A lysine in a loop of the target, flanked by an arginine and an asparagine, sat where the antibody's heavy and light chains met. The target was archaeal ribonuclease P protein component 1, part of the enzyme that trims precursor tRNA, and the binder was an antibody Fv. All structures and binding effects described here were computed, and none was measured.

Target sequence: MNPYLTDVIGTSVKIIKHSDSTIVGLEGRVVDERKNILTIETTRGERIVPKTSGILLIGDQEVILERMRLRPEDKMKKTRRKGRR

Starting design: VH: QVQLVQSGAEVKKPGASVKVSCKVSGYNFDDLGVHWVRQAPGKGLEWMGGFDNVEDKMIYAQKFQGRVTMTEDTSTDTAYMELSSLRSEDTAVYYCATEDIVSESYSHFDPWGQGTLVTVSS VL: QSVVTQPPSVSAAPGQKVTISCSGSSSNIGFLKVSWYQQLPGTAPKLLIYDDNKRASGIPDRFSGSKSGTSATLGITGLQTGDEADYYCGTDDFSLDEFVFGGGTKLTVL

A model of the two together, with the target as the first chain:
Amino acid sequence: MNPYLTDVIGTSVKIIKHSDSTIVGLEGRVVDERKNILTIETTRGERIVPKTSGILLIGDQEVILERMRLRPEDKMKKTRRKGRR
Amino acid sequence: QVQLVQSGAEVKKPGASVKVSCKVSGYNFDDLGVHWVRQAPGKGLEWMGGFDNVEDKMIYAQKFQGRVTMTEDTSTDTAYMELSSLRSEDTAVYYCATEDIVSESYSHFDPWGQGTLVTVSS
Amino acid sequence: QSVVTQPPSVSAAPGQKVTISCSGSSSNIGFLKVSWYQQLPGTAPKLLIYDDNKRASGIPDRFSGSKSGTSATLGITGLQTGDEADYYCGTDDFSLDEFVFGGGTKLTVL
């Protein structure tokens, strides 16, 4: 999957690096994705993860969290999301 | 130069609806997200909602959820904000403003429309 | 109460420097970035600063922005009578999933 072009809801993830050191190593399933956050369900409950300086691991793929709030040119030009009317 | 030109002032009675238009020119409309901000007389700016390009839909401030609808007509590069069940406290200047949704920057609005005064009175 | 707060007013003489604060929380200013707007009397707001400290096109360098922790600051040097306006900070808030403005600061140039 390309996490910069589609949402990551339902994927299993791990926080490798983050500006908030208290969530480094956090592991779980993404249950929601918003412009600036991921919500991750862990064995100890849901955690909000800001899409700021950090790295998310999905399988073997490292993902730059801050880039998950960006809109790559190809995404904007190739597909319009259903909410724009 | 990007320009936002809004429809003219409106006078409405309580319980009515209003629909304000915002025509965008001078830029590719598909690269912009239109937001709506109101300002009651003598008060500050209040964000009402706008296009969220990550969720790919309009997002409304909870205060207006259920009363506001924001739409766009890409054939005319025009955005609309409709507010229903008007009350006297909805008297305000309503602004449209644009966000560049293809940039790497965080949310900010530039430019703004000239504003549309909506007066709600009996 | 605004989610982010600003002093209601500030004043300084022409030629002087003034700062305007914008106090928030980790759900907005702490992890996200701030923009600043000038509203001259009877006009629409105008973008001054975005991404905490970047000037919008055409904005002179006597306007500057900075951030420390959950607080942002707009700085204006070489004050002119034409700077008399209301100033607003704004930022996303991820707890609300909304964009929020501060309550505004009226700048008087005496």
């Amino acid at each position: 999957m390309n996490p910069y072009l589609t949402d990551v809801i339902g994927t299993s993830v791990k926080i490798i690096k983050h500006s908030d050191s208290t969530i480094v190593g956090l592991e779980g399933r993404v249950v929601d994705e918003r412009k600036n956050i991921l919500t991750i369900e862990t064995t100890r409950g849901e955690r909000i993860v800001p899409k700021t300086s950090g790295i998310l691991l999905i399988g073997d793929q490292e993902v730059i969290l801050e880039r998950m709030r960006l809109r790559p040119e190809d995404k904007m030009k190739k597909t319009r999301r259903k909410g724009r009317r | 130069q990007v320009q936002l030109v809004q429809s003219g002032a409106e006078v409405k009675k309580p319980g009515a609806s209003v629909k304000v238009s915002c025509k965008v020119s001078g830029y590719n409309f598909d690269d912009l997200g239109v937001h709506w901000v109101r300002q009651a007389p003598g008060k500050g700016l209040e964000w009402m909602g706008g296009f969220d390009n990550v969720e790919d839909k309009m997002i409304y401030a909870q205060k207006f959820q259920g009363r506001v609808t924001m739409t766009e007509d890409t054939s005319t590069d025009t955005a609309y904000m409709e507010l229903s069940s008007l009350r006297s406290e909805d008297t305000a200047v309503y602004y449209c403003a644009t966000e560049d949704i293809v940039s790497e920057s965080y949310s900010h609005f530039d430019p703004w429309g000239q504003g549309t005064l909506v007066t709600v009175s009996s | 109460q605004s989610v982010v707060t600003q002093p209601p007013s500030v004043s300084a003489a022409p030629g002087q420097k003034v700062t305007i604060s914008c106090s928030g929380s980790s759900s907005n200013i702490g992890f996200l970035k701030v923009s600043w707007y000038q509203q001259l009397p009877g006009t629409a707001p105008k973008l001054l600063i975005y991404d905490d400290n970047k000037r919008a096109s055409g904005i002179p360098d006597r306007f500057s922005g900075s951030k420390s922790g959950t607080s942002a600051t707009l700085g204006i040097t070489g004050l002119q009578t034409g700077d008399e306006a209301d100033y607003y900070c704004g930022t996303d808030d991820f707890s609300l999933d909304e964009f929020v403005f501060g309550g505004g600061t009226k700048l008087t140039v005496l």

Antibody residues are labelled heavy or light and numbered sequentially along each chain. At the start, that lysine, target Lys35, formed a salt bridge with heavy Glu99 and a hydrogen bond with heavy Ser107.

The first mutant changed heavy Glu104, which rested against target Leu70 from CDR-H3, to Gln. Our calculations indicated that this favored complex formation, and it became the best design so far. The glutamine only grazed target Arg67, Arg69 and Leu70, and heavy Leu32 lost a backbone hydrogen bond to target Arg84. These contacts did not explain the gain, though a neutral amide may be easier to place beside leucine than a charge.

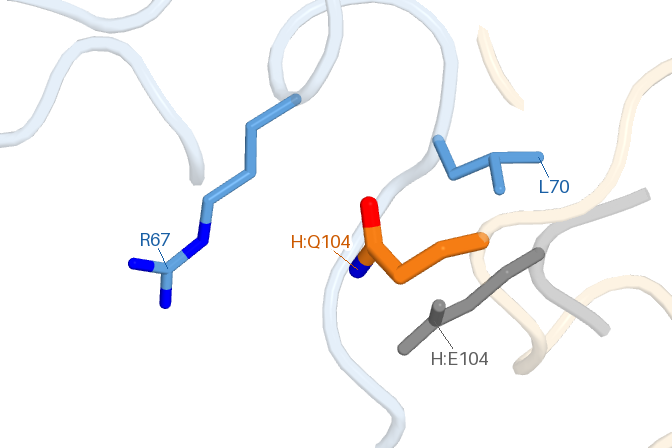
Heavy Glu104 to Gln near target Arg67 and Leu70, with the old side chain gray, the new one orange and target residues blue. The close-ups each come from a single predicted structure, whose polar contacts are dashed; the text counts only contacts that most of the models share.

The next mutant combined heavy Phe51 to Tyr, Asn53 to Ser and Tyr106 to His with light Phe94 to Leu. On the target, the old heavy residues touched Arg84, Met76 and the Glu66 and Arg69 pair respectively, while light Phe94 covered Ile37, Ile48 and Pro50. The predicted outcome was a greatly destabilized complex, and the set was dropped. No reliable pose emerged. Shrinking two aromatic contacts may have contributed, but no substitution could be singled out.

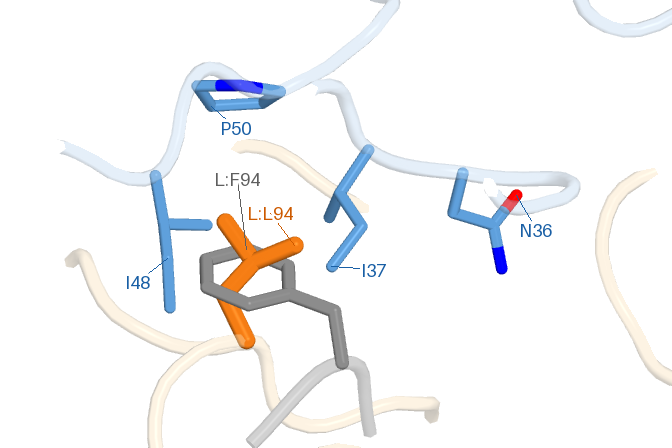
Light Phe94 to Leu beside target Asn36, Ile37, Ile48 and Pro50.

Light Leu32, which lay against target Asn36 from CDR-L1, was changed alone to Tyr. This left the predicted hold on the target far looser than in the best design so far. The antibody could not be placed with confidence, possibly because the ring was too large for the space beside the asparagine.

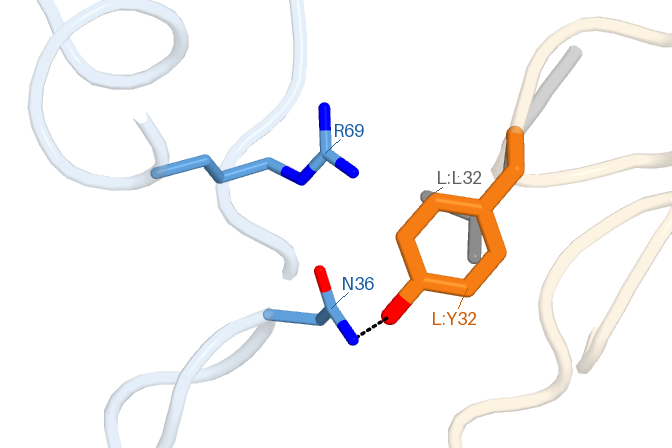
Light Leu32 to Tyr with target Asn36 and Arg69.

Heavy Phe29 to Tyr, Glu99 to Met and Ser107 to Tyr came together. The phenylalanine by then had no stable contact, while the other two engaged target Lys35. The model said that the set greatly weakened the interface, so it was discarded. The pose was uncertain, but taking away the lysine's charged partner and crowding it with a ring was a plausible cause.

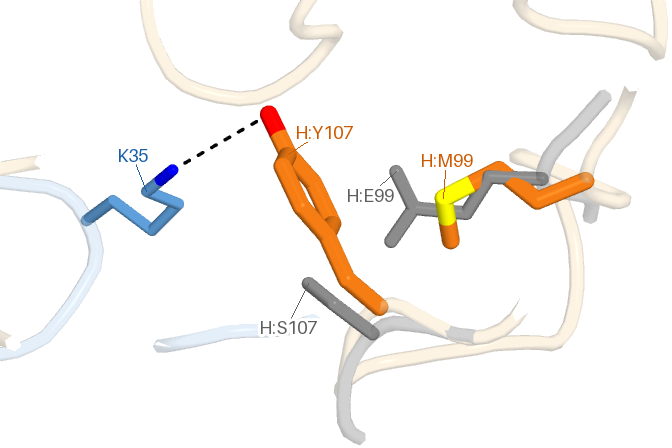
Heavy Ser107 to Tyr and Glu99 to Met around target Lys35.

Another mutant joined heavy Glu55 to Asp and Asp56 to Thr with light Leu32 to Pro. Heavy Glu55 brushed target Arg34, heavy Asp56 had no lasting contact, and the leucine met target Asn36. Our model suggested that the combination severely hindered recognition, and it was not kept. No dependable structure was available to explain this, although proline may have distorted CDR-L1.

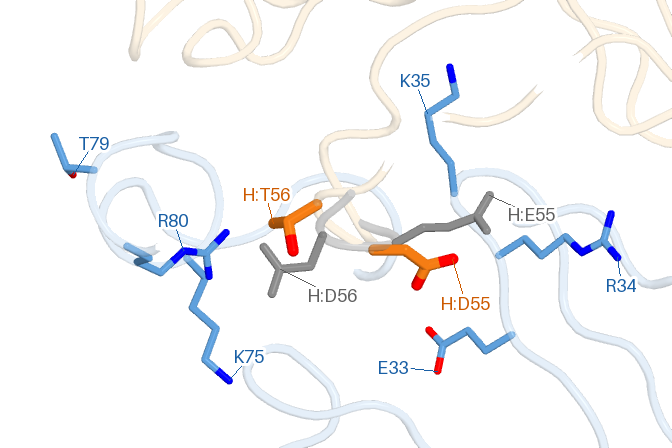
Heavy Glu55 to Asp and Asp56 to Thr with target Glu33, Arg34 and Lys35.

Heavy Leu32 to Glu, Glu55 to Arg and Ile101 to Lys followed. The leucine had no regular partner, the glutamate skimmed target Arg34, and the isoleucine leaned on target Met76. Set against the best design so far, this mutant was a stronger predicted binder, and all three substitutions were carried forward. Heavy Glu32 made no stable contact, heavy Arg55 lay against target Arg34, and heavy Lys101 approached target Arg85. Those two pairings put like charges together, so the benefit may have arisen elsewhere: target Arg85 gained packing from heavy Phe51 and a salt bridge with heavy framework Glu72, and heavy Gln104 settled against target Arg67.

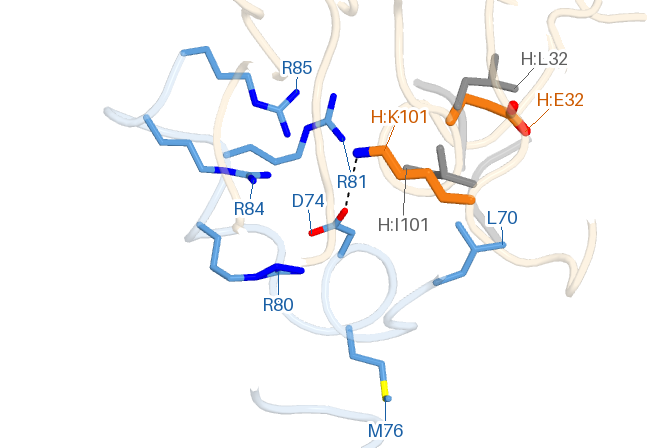
Heavy Ile101 to Lys and Leu32 to Glu with target Leu70, Met76, Arg84 and Arg85.

Heavy Asn53 to Pro, Val54 to Ile and Tyr106 to Pro were then combined with light Phe31 to Tyr. The asparagine grazed target Leu70 and Arg71, the valine touched target Lys35, Arg69 and Arg71, and heavy Tyr106 hydrogen-bonded to target Glu66 while also meeting Arg69. Light Phe31 covered target Asp20, Pro50 and Thr52. Our calculations indicated that the set favored complex formation, making it the best design so far.

The pose shifted. Heavy Pro53 met target Arg71, heavy Ile54 spanned target Glu33 through Lys35 and Arg69 through Arg71, and heavy Pro106 lay against target Arg69 and Leu70. Light Tyr31 stayed on target Pro50, hydrogen-bonded to target Asp20 and made a backbone hydrogen bond to target Thr52. Heavy Asp52 and Lys101 gained hydrogen bonds to the backbones of target Lys35 and Arg71 respectively, while heavy Gln104 and Ser105 lost theirs to target Arg69. Fuller packing by isoleucine and the added tyrosine hydroxyl probably helped, and the prolines may have stiffened their loops, but the contributions could not be separated.

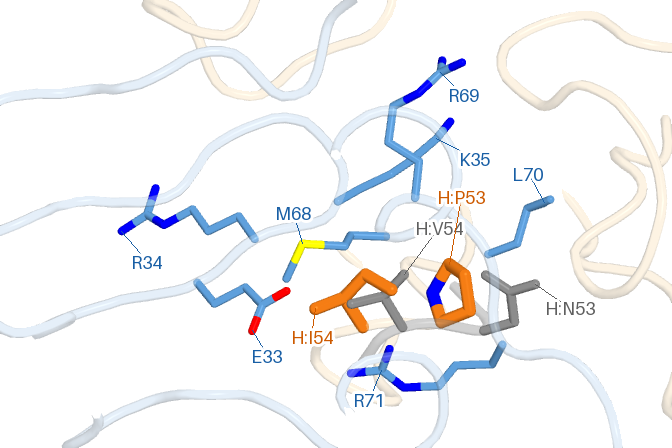
Heavy Val54 to Ile and Asn53 to Pro with target Glu33 through Lys35 and Met68 through Arg71.

Light Phe94, the CDR-L3 residue over target Ile37, Ile48 and Pro50, was changed alone to Met. The computed outcome was a much less stable complex, so phenylalanine stayed. Methionine reached target Ile37 and Pro50 but missed Ile48, suggesting that a slim, flexible chain could not cover this hydrophobic patch as a flat ring did.

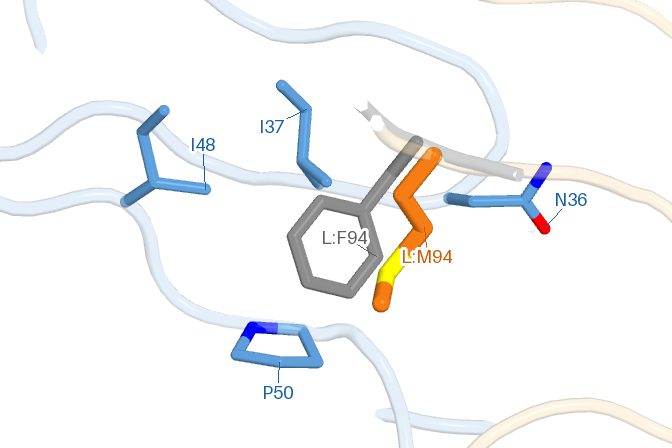
Light Phe94 to Met beside target Ile37, Ile48 and Pro50.

The next mutant carried heavy Val34 to Phe, heavy Asp100 to Arg and light Asp97 to Tyr. The valine had no consistent target contact, heavy Asp100 brushed target Leu70, and light Asp97 formed a salt bridge with target Arg34. The substitutions left the modelled hold far looser and were set aside. No trustworthy pose was found; losing the salt bridge and adding positive charge near a basic surface were both possible causes.

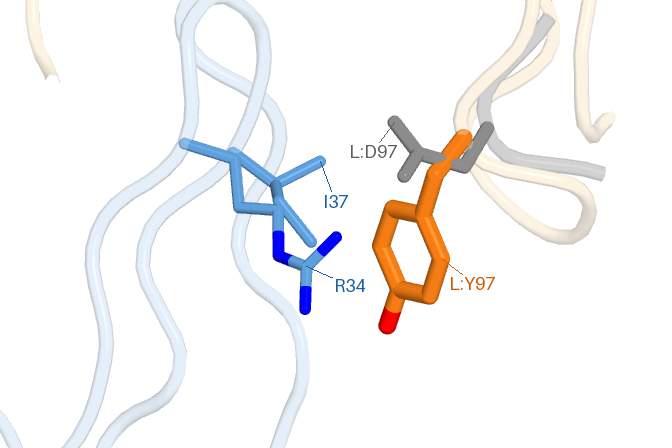
Light Asp97 to Tyr with target Arg34 and Ile37.

Heavy Asn28 to Trp, Asp52 to Tyr and Pro106 to Arg accompanied light Phe94 to Tyr. The asparagine lacked a stable contact, the aspartate held the backbone of target Lys35, the proline met target Arg69 and Leu70, and the phenylalanine covered the hydrophobic patch. The model said that the interface was greatly weakened, and none was retained. With the pose unresolved and three contacting residues changed, the cause remained open.

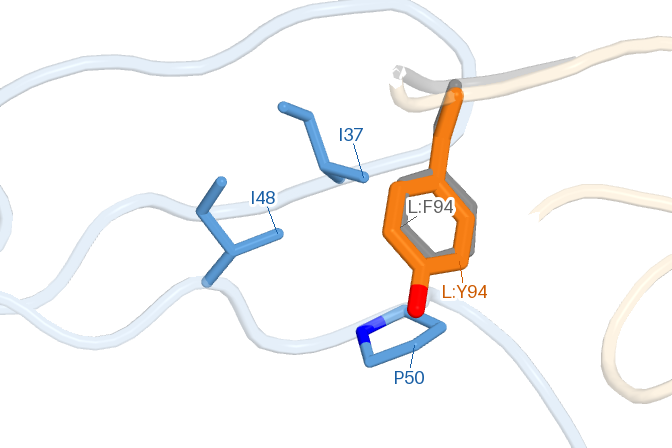
Light Phe94 to Tyr, laid onto the earlier pose, with target Ile37, Ile48 and Pro50.

Heavy Glu99 to Asp was tried with light Phe94 to Ile and Asp97 to Ser. The old residues engaged target Lys35, the hydrophobic patch and target Arg34 respectively. Our model suggested that recognition was severely hindered, and the mutant was dropped. It gave no convincing pose, but a shorter acid, a missing ring and a missing charge could each have cost a contact.

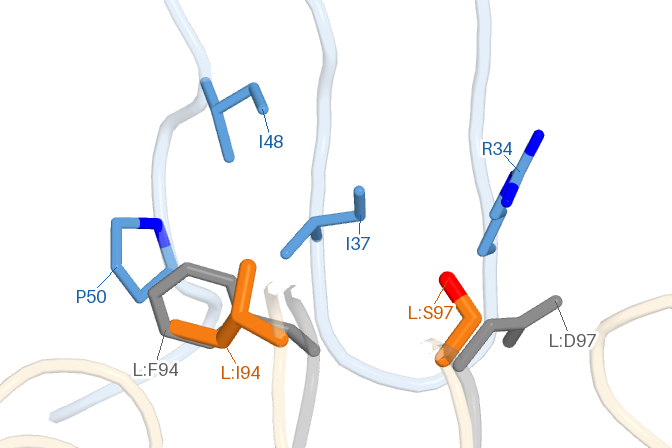
Light Phe94 to Ile and Asp97 to Ser, laid onto the earlier pose, with target Arg34, Ile37, Ile48 and Pro50.

Light Leu32, still against target Asn36, was changed alone to His. Set against the best design so far, this mutant was a far weaker predicted binder, so leucine remained. As with tyrosine, its placement was uncertain, suggesting that a flat ring with polar atoms fitted this spot poorly.

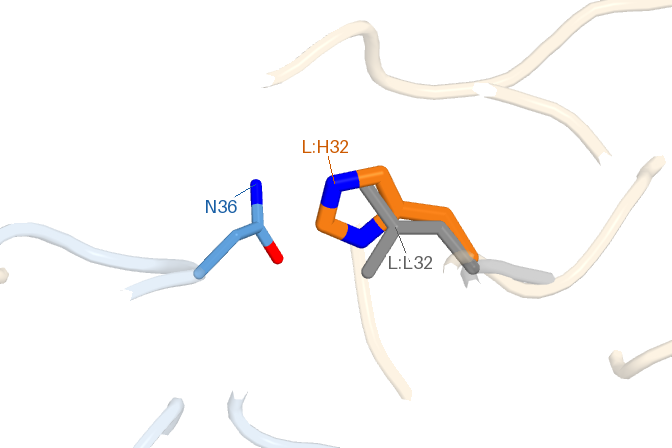
Light Leu32 to His, laid onto the earlier pose, beside target Asn36.

Heavy Asp30 to Asn came with light Phe94 to Val and Asp97 to Gln. Heavy Asp30 skimmed target Arg81 and Arg85, while the light residues held the hydrophobic patch and target Arg34. Our calculations indicated that the set strongly disfavored complex formation, and it was discarded. No clear pose emerged. Valine was probably too small for the patch, and glutamine could not supply a salt bridge.

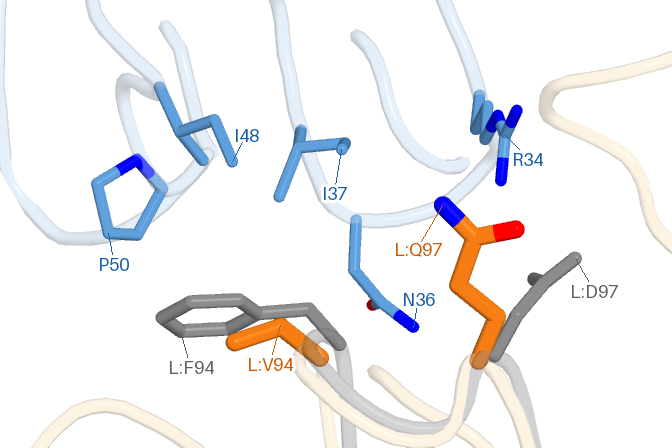
Light Phe94 to Val and Asp97 to Gln, laid onto the earlier pose, with target Arg34, Ile37, Ile48 and Pro50.

Heavy Asp31 to Glu, Ile54 to Leu, Asp100 to Phe and Pro106 to Leu formed another mutant. Heavy Asp31 sat near the like-charged target Glu73, the isoleucine bridged the target segments around Lys35 and Leu70, and the other two reached target Leu70, the aspartate only lightly. The predicted outcome was a large destabilization, and the set was not kept. No reliable contacts were available to explain it, though leucine's different branching may have disturbed the bridge.

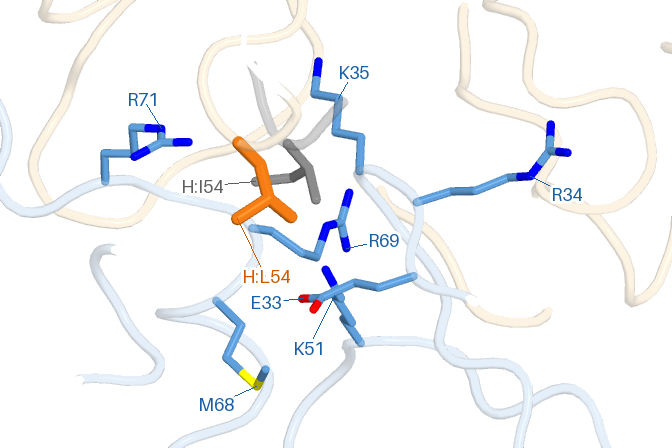
Heavy Ile54 to Leu with target Glu33, Arg34, Lys35, Arg69 and Arg71.

Heavy Asn28 to Tyr, Val34 to Ala, Asp52 to Glu and Arg55 to Lys came next. The first two had no regular partners, the aspartate held target Lys35, and the arginine lay against target Arg34. Together they left the predicted hold far looser and were dropped. Yet heavy Tyr28 met target Arg81, heavy Lys55 formed a salt bridge with target Asp32, and heavy Glu52 kept the hydrogen bond to the Lys35 backbone. In the shifted pose, however, heavy Ile54 lost target Arg69 and heavy Pro106 lost target Leu70. The new contacts apparently did not repay the lost central packing.

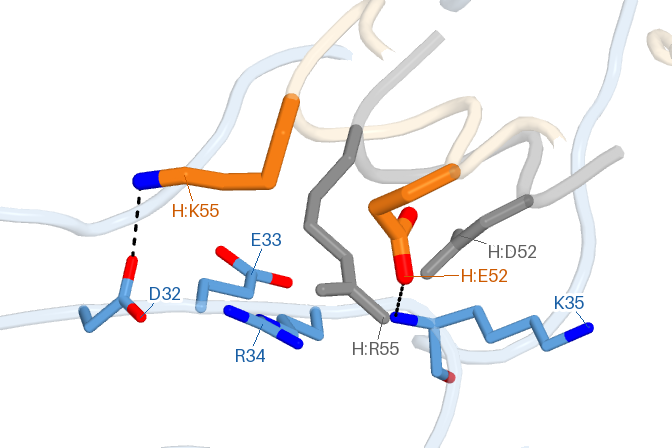
Heavy Arg55 to Lys and Asp52 to Glu with target Asp32 through Lys35.

Heavy Asp30 to Gly, Phe51 to Met and Ser103 to Val were combined with light Leu32 to Ile. The aspartate grazed target Arg81 and Arg85, the phenylalanine now had no lasting contact, the serine brushed target Leu70, and the leucine met target Asn36. The model said that the interface was much weaker, and the mutant was set aside. Its pose was unsettled. Earlier single substitutions made light position 32 a suspect, though glycine could also have loosened CDR-H1.

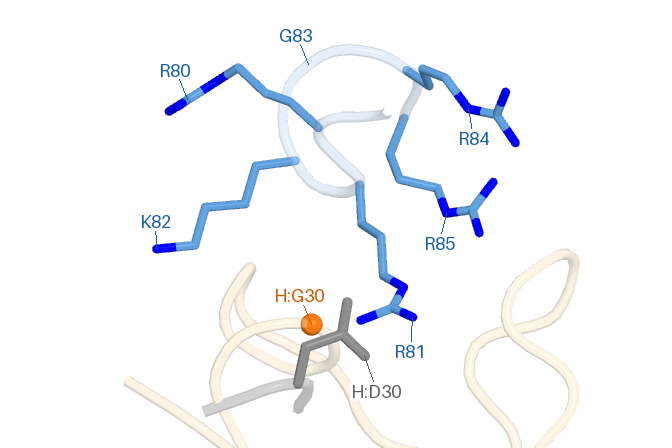
Heavy Asp30 to Gly with target Arg80 through Arg85.

Heavy Ile54, spanning the target segments around Lys35 and Leu70 from CDR-H2, was changed alone to Gln. Our model suggested that this greatly hindered recognition, so isoleucine stayed. Glutamine kept only target Glu33 and Lys35, and the pose moved. Heavy Asp52 lost target Lys35 and heavy Pro106 lost target Leu70, although heavy Glu99 gained a salt bridge with target Arg71. A branched nonpolar side chain probably seated the neighbouring residues in a way that a flexible amide could not.

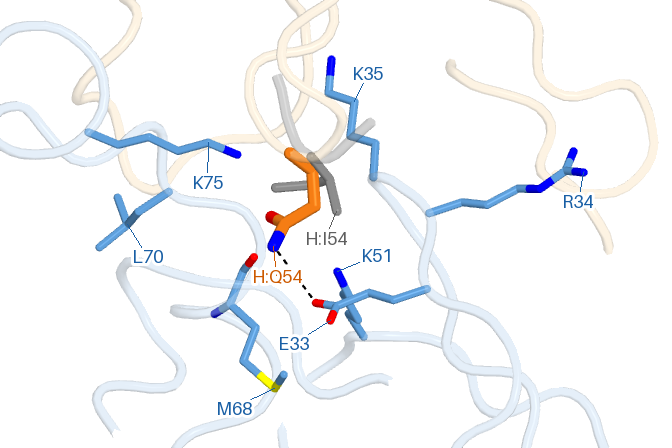
Heavy Ile54 to Gln with target Glu33, Arg34, Lys35 and Leu70.

The best design overall carried heavy Leu32 to Glu, Asn53 to Pro, Val54 to Ile, Glu55 to Arg, Ile101 to Lys, Glu104 to Gln and Tyr106 to Pro, plus light Phe31 to Tyr. It was predicted to bind far better than the starting design, with a confidently modelled interface.

Final design: VH: QVQLVQSGAEVKKPGASVKVSCKVSGYNFDDEGVHWVRQAPGKGLEWMGGFDPIRDKMIYAQKFQGRVTMTEDTSTDTAYMELSSLRSEDTAVYYCATEDKVSQSPSHFDPWGQGTLVTVSS VL: QSVVTQPPSVSAAPGQKVTISCSGSSSNIGYLKVSWYQQLPGTAPKLLIYDDNKRASGIPDRFSGSKSGTSATLGITGLQTGDEADYYCGTDDFSLDEFVFGGGTKLTVL

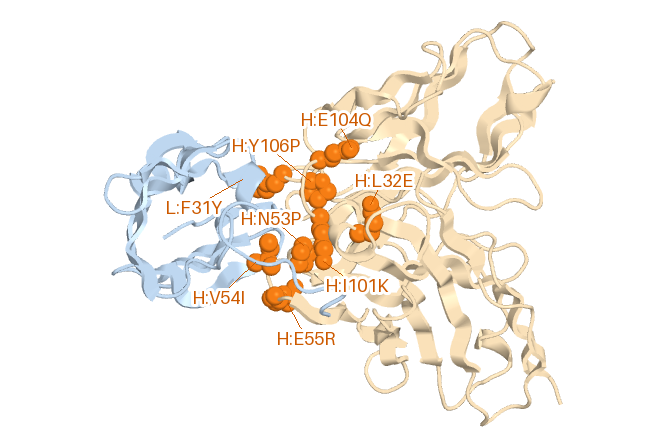
The whole final complex, with the target pale blue, the antibody pale orange and side chains that differ from the start as orange spheres.

The predictions favored three nonpolar anchors, each supported by single substitutions: phenylalanine at light 94 over target Ile37, Ile48 and Pro50, leucine at light 32 against target Asn36, and a beta-branched residue at heavy 54, isoleucine in the best design, between the target segments around Lys35 and Leu70.

Around these they favored polar partners, although this evidence came only from combined substitutions. Target Lys35 was held by heavy Asp52, Glu99 and Ser107, along with light Asp92, which was never varied. Target Arg34 paired with light Asp97, and target Asp20 with light Tyr31. Compact prolines at heavy 53 and 106 lay along target Arg69 through Arg71.

The predictions argued against rings at light 32, side chains without a ring at light 94, a polar amide at heavy 54 and, less certainly, removing or resizing the acids facing target Arg34 and Lys35. Charge matching alone was a poor guide, since the favored design tolerated like-charged neighbours, and new salt bridges did not rescue mutants that lost central packing.